Designing a minibinder against a methylase

How does a binder cover a greasy surface bordered by charges? The target, a methylase involved in ubiquinone/menaquinone biosynthesis, presents leucine-rich helices and neighboring loops, with arginines among the nonpolar side chains. All structures and binding effects here are predictions from modelled interfaces, not measurements.

Target: MTAVLTIEQPAYFDRLAEVEAAHWWSLGMWRLGAHWLDATLRGRQGLAALDVGCGTGQTALRLACRPEIGSVVGLDPSAEALAHARRRHAFPLVRGSALDLPFGKSRFDVITCFDVLQHLPQDGDRRAADELYRVLAPGGVALVRSNAQAWTSASPAVEGGYRLGALVKVFEVSGFTVSHATHANCLPALVQELRGRLVRSGRAGPSSHPSGGGLRIRLPHPWVNRLMGSVATAEAVVAGRLNARLPFGHSTMLLVSRNDER

Starting binder: MSDFFDKLKDDPRYRRLDRRLDRIEERADKRFDRLKKRAKKRDKKDGKDNIKKITDIHDFLKEFTRYFMAALFSVLKQLV

Residues numbered up to 80 are the binder's, and higher numbers are the target's. Each trial is compared with the parent sequence, the best design so far.

Trial 1. Problem: F32, in binder helix 2, makes no lasting target contact. Can F32H be regarded as beneficial for engagement of the target? Solution: No, it is predicted to be inconsequential. Histidine also stays clear of the interface, which probably explains the indifference.

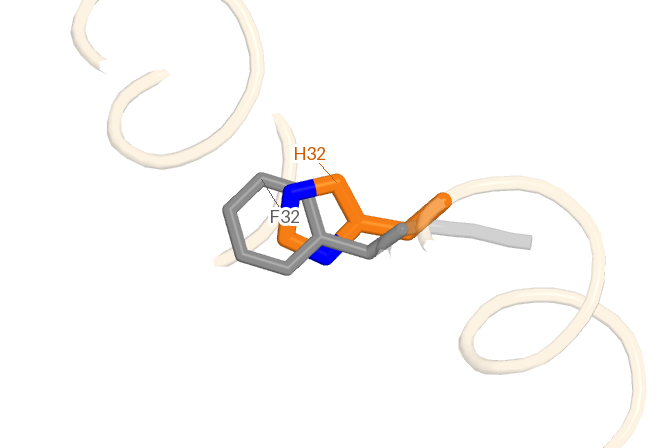
F32H, with no target residue nearby; close-ups show the old side chain in gray, the new in orange and target residues in blue. In every panel, a dashed line is a polar contact in that particular model; the text goes by what most predictions agree on, which may be fewer bonds.

Trial 2. Problem: L79, near the end of helix 3, rests against target L242 and A244. Will L79F let the binder engage the target more strongly? Solution: No, about as strongly, by prediction. The ring meets the same partners, so either hydrophobic side chain seems adequate.

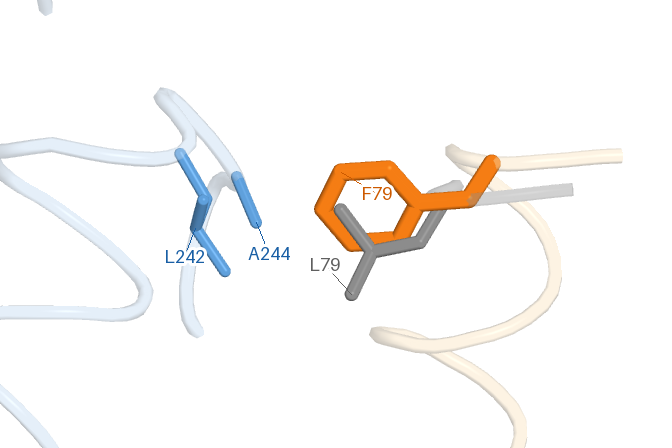
L79F beside target L242 and A244.

Trial 3. Problem: K52, in helix 3, grazes target G202. Verdict on K52P? Solution: Severely detrimental in the model. The variant cannot be placed reliably on the target. Proline lacks the backbone NH needed for helical hydrogen bonding, and may distort the main binding helix.

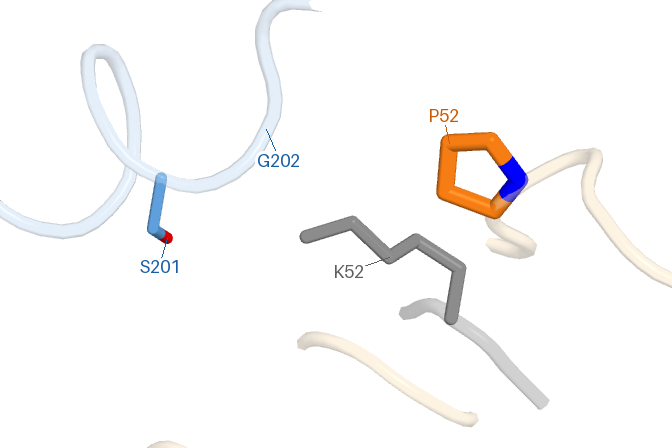
K52P laid onto the earlier design's pose, near target S201 and G202.

Trial 4. Problem: In helix 3, F60 contacts target L194, A71 contacts F248, and S74 brushes P247. Can F60W+A71F+S74D be regarded as beneficial? Solution: No, it is predicted to be detrimental. W60 adds L198, and F71 adds C186, L187 and P247, while D74 only skims R245 and P247. Binder L79 loses A244. The larger rings may crowd the interface, or aspartate may suit its surroundings poorly, but no single mutation can be blamed.

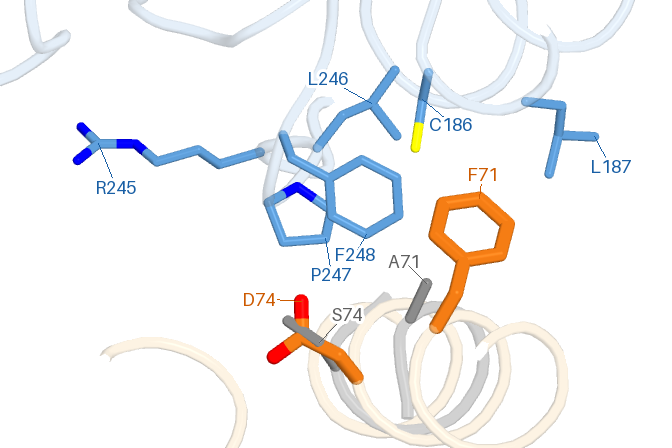
A71F and S74D with target C186, L187 and R245 through F248.

Trial 5. Problem: I54, in helix 3, has no regular target partner. Will I54F let the binder engage more strongly? Solution: No, the modelled strength is about the same. Phenylalanine finds no partner either, so its extra surface apparently goes unused.

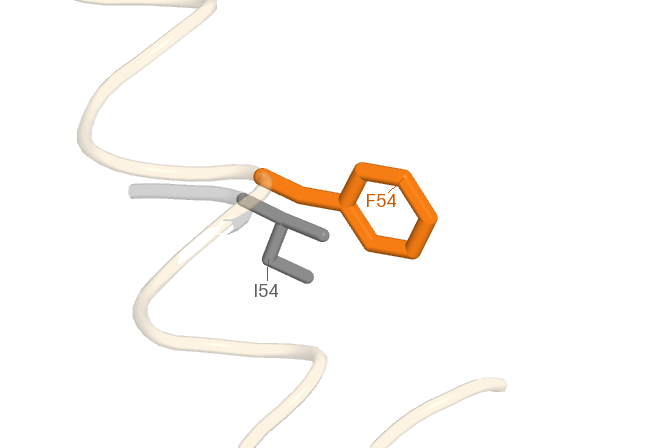
I54F, with no target residue close enough to draw.

Trial 6. Problem: M1, in the binder's opening loop, lies against target W151. Verdict on M1W? Solution: Neutral, by prediction. Tryptophan keeps W151 and also reaches T152, L190 and E193. The wider contact brings no gain, perhaps because a chain end is too mobile to exploit it.

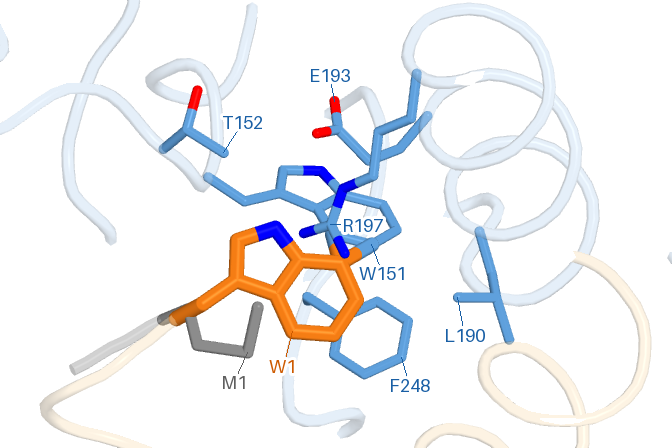
M1W among target W151, T152, L190, E193, R197 and F248.

Trial 7. Problem: E63, in helix 3, touches target L194 and forms a salt bridge with R197. Can E63I be regarded as beneficial? Solution: No, the computed effect is detrimental. Isoleucine retains L194 but cannot pair with R197, and binder Y67 also loses its hydrogen bond to that arginine. Glutamate probably fits because it offers both a nonpolar stem and a charged tip.

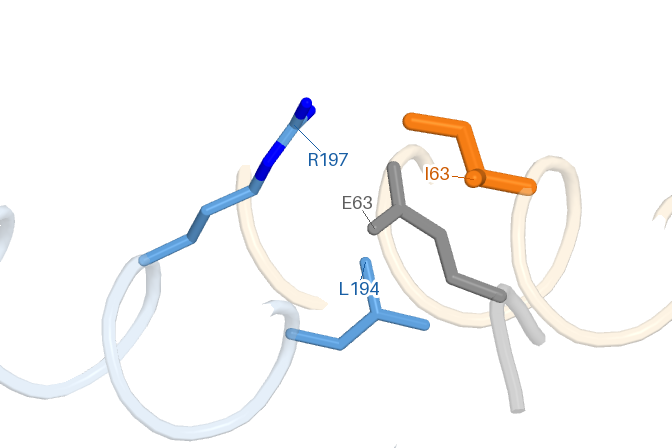
E63I beside target L194 and R197.

Trial 8. Problem: D56, in helix 3, makes glancing contact with target L198. Will D56Q let the binder engage more strongly? Solution: No, it is expected to engage about as strongly. Glutamine remains just as marginal, suggesting that the charge matters little in this parent sequence.

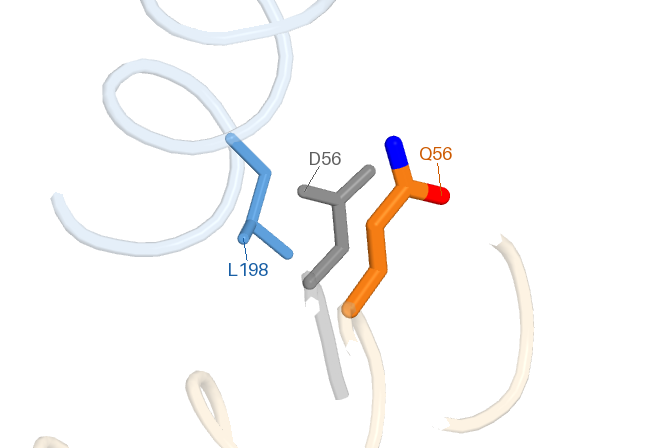
D56Q near target L198.

Trial 9. Problem: S74, in helix 3, only just reaches target P247. Verdict on S74Y? Solution: Beneficial in the model, and the variant becomes the parent sequence. Tyrosine settles against P247. Aromatic faces pair well with proline rings, which likely accounts for the gain.

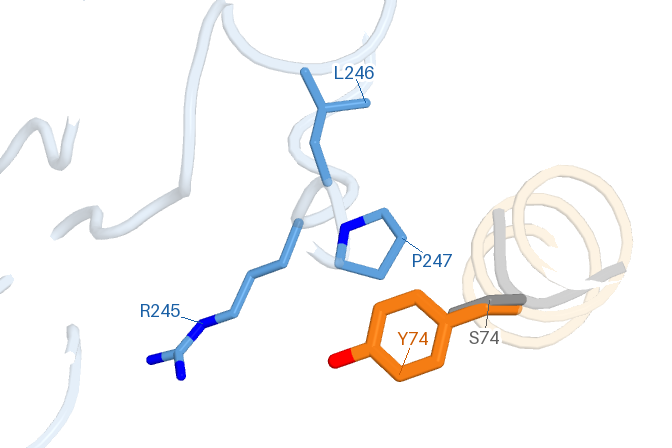
S74Y beside target R245, L246 and P247.

Trial 10. Problem: S2, in helix 1, brushes target W151. Can S2A be regarded as beneficial? Solution: No, it is computed to be inconsequential. Alanine touches W151 just as lightly, so the serine hydroxyl seems dispensable.

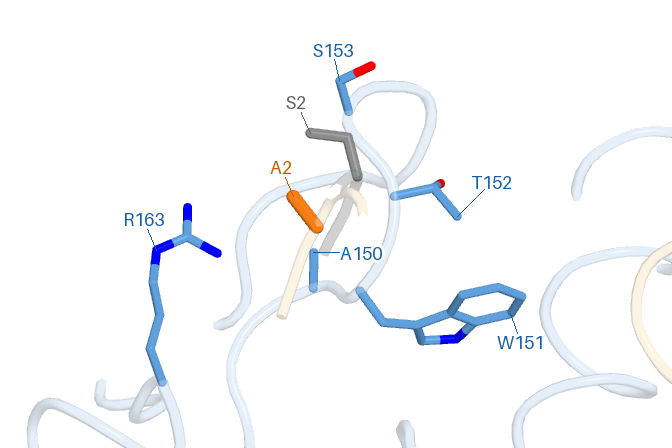
S2A near target A150 through S153 and R163, with the old binder laid onto the new pose.

Trial 11. Problem: Y74 leans on target P247. Will Y74A let the binder engage more strongly? Solution: No, less strongly, by prediction. Alanine has no sustained target contact. Elsewhere, the parent sequence's contact from D56 and salt bridge from D59, both to target R203, disappear, as does the Y67 hydrogen bond to R197. The ring may therefore steady the whole helix on the target.

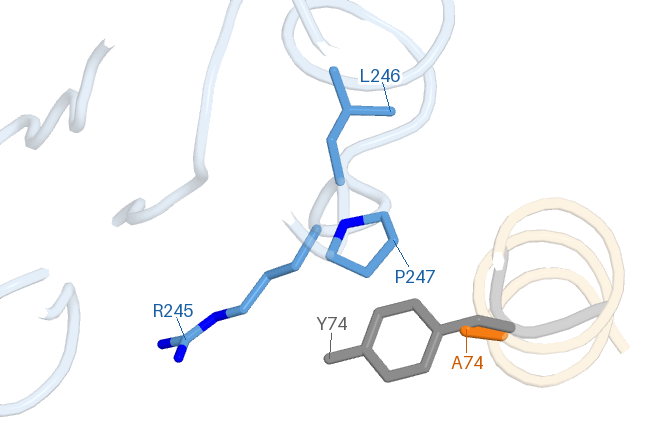
Y74A beside target R245, L246 and P247.

Trial 12. Problem: F4, in helix 1, contacts target P247 and F248. K52 grazes R203, and L79 meets L242 and A244. Verdict on F4W+K52S+L79F? Solution: Neutral in the model. Each replacement keeps its predecessor's partners. Y67 loses its hydrogen bond to R197, suggesting that this bond alone does not explain the setbacks in trials 7 and 11.

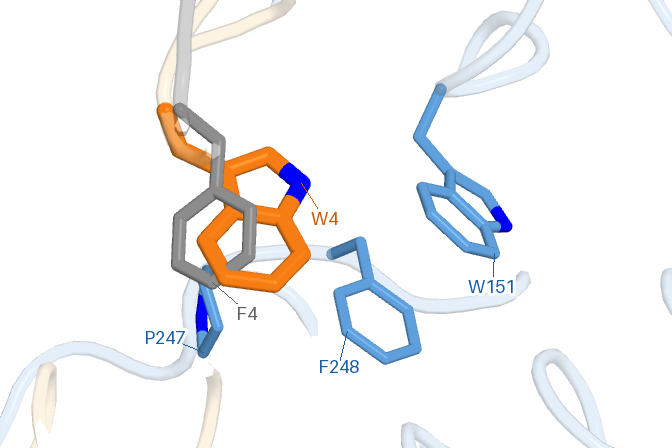
F4W with target W151, P247 and F248.

Trial 13. Problem: A71 touches target F248. Can A71I be regarded as beneficial? Solution: Yes, it is predicted to be beneficial and joins the parent sequence. Isoleucine contacts C186, P247 and F248. Binder F60 also gains L198, Y67 gains L194, and V75 gains V238. The branched side chain probably fills space that alanine leaves empty. Phenylalanine reaches these residues too in trial 4, but its accompanying mutations prevent a direct comparison.

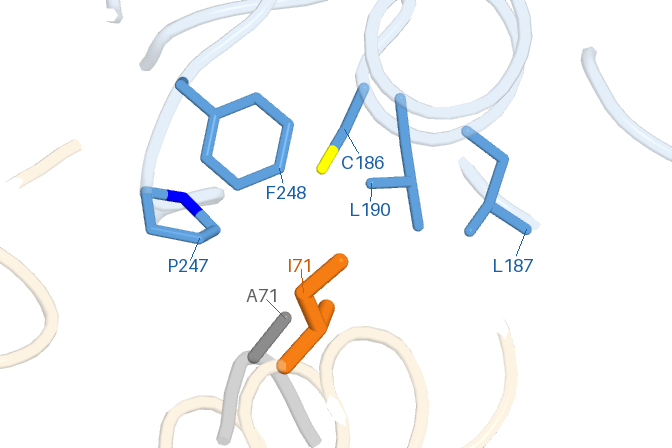
A71I among target C186, L187, L190, P247 and F248.

Trial 14. Problem: S2 skims target W151, while F5 in helix 1 and K52 currently lack stable target contacts. Will S2D+F5L+K52E let the binder engage more strongly? Solution: Yes, more strongly in the model, and all three mutations are carried forward. D2 forms a salt bridge with R197, while L5 and E52 remain out of contact. Binder M1 gains L190 and E193, and Y67 loses L194. The new charge pair is a plausible cause, though the mutations are not tested separately.

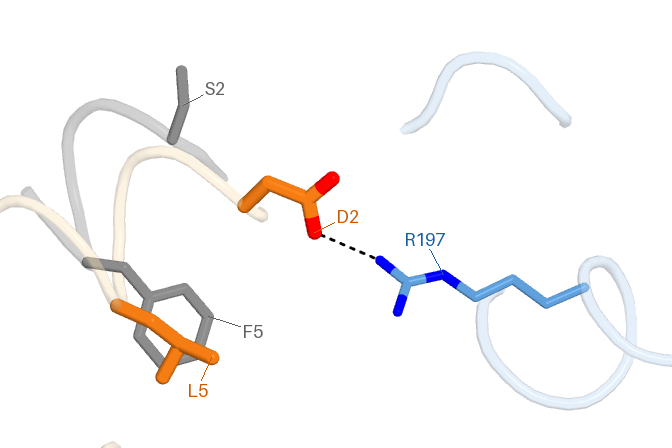
S2D and F5L, with target R197.

Trial 15. Problem: D59, in helix 3, forms a salt bridge with target R203. Verdict on D59I? Solution: Neutral, by prediction, so the parent sequence stands. Isoleucine gives up R203 and meets L198 instead. Nonpolar contact may compensate for the lost charge pair.

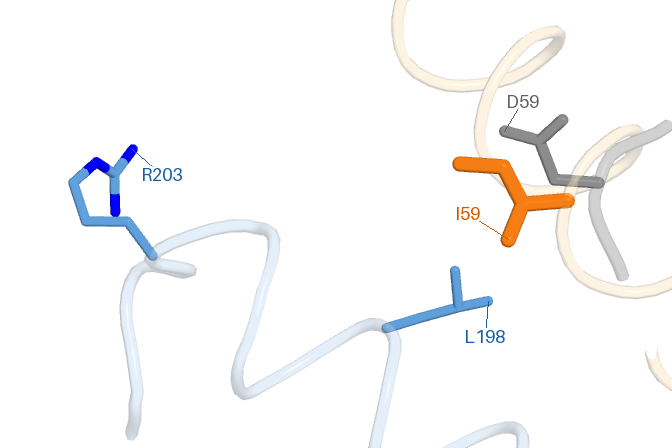
D59I between target L198 and R203.

The best design comes from trial 14 and carries S2D+F5L+K52E+A71I+S74Y. It is predicted to engage far better than the starting binder, with a confidently modelled interface.

Final binder: MDDFLDKLKDDPRYRRLDRRLDRIEERADKRFDRLKKRAKKRDKKDGKDNIEKITDIHDFLKEFTRYFMAILFYVLKQLV

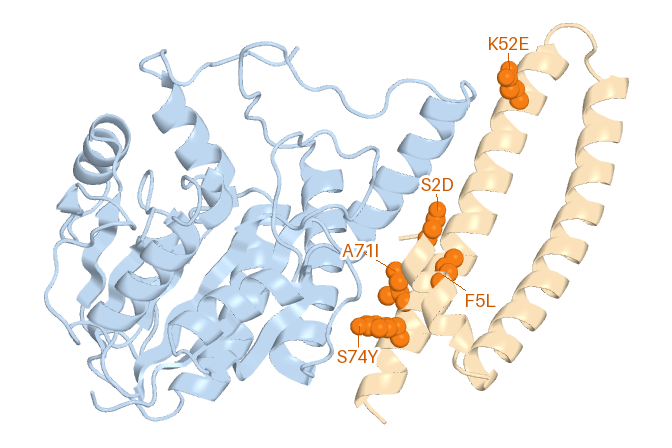
The final complex, with the target pale blue, the binder pale orange and side chains that differ from the start as orange spheres.

What does this target want? The predictions favor a hydrophobic face on helix 3. Binder F60, F64, Y67 and F68 cover target L187, L190, V191 and L194, while V75 and L79 meet V238, L242 and A244. Q78 hydrogen-bonds to the R245 backbone, and F4 contacts P247 and F248. Several of these positions are never varied, so their roles rest on modelled contacts alone. The clearest preferences are for a branched hydrophobe at 71 and an aromatic ring at 74, both against the target loop around P247.

The predictions also favor acidic partners for R197: glutamate at 63 and, less certainly, aspartate at 2. D56 and D59 pair with R203, although position 59 accepts isoleucine. They disfavor proline at 52, isoleucine at 63, small side chains at 74 and the combination F60W+A71F+S74D. Extra bulk at 1, 54 or 79 brings no predicted benefit.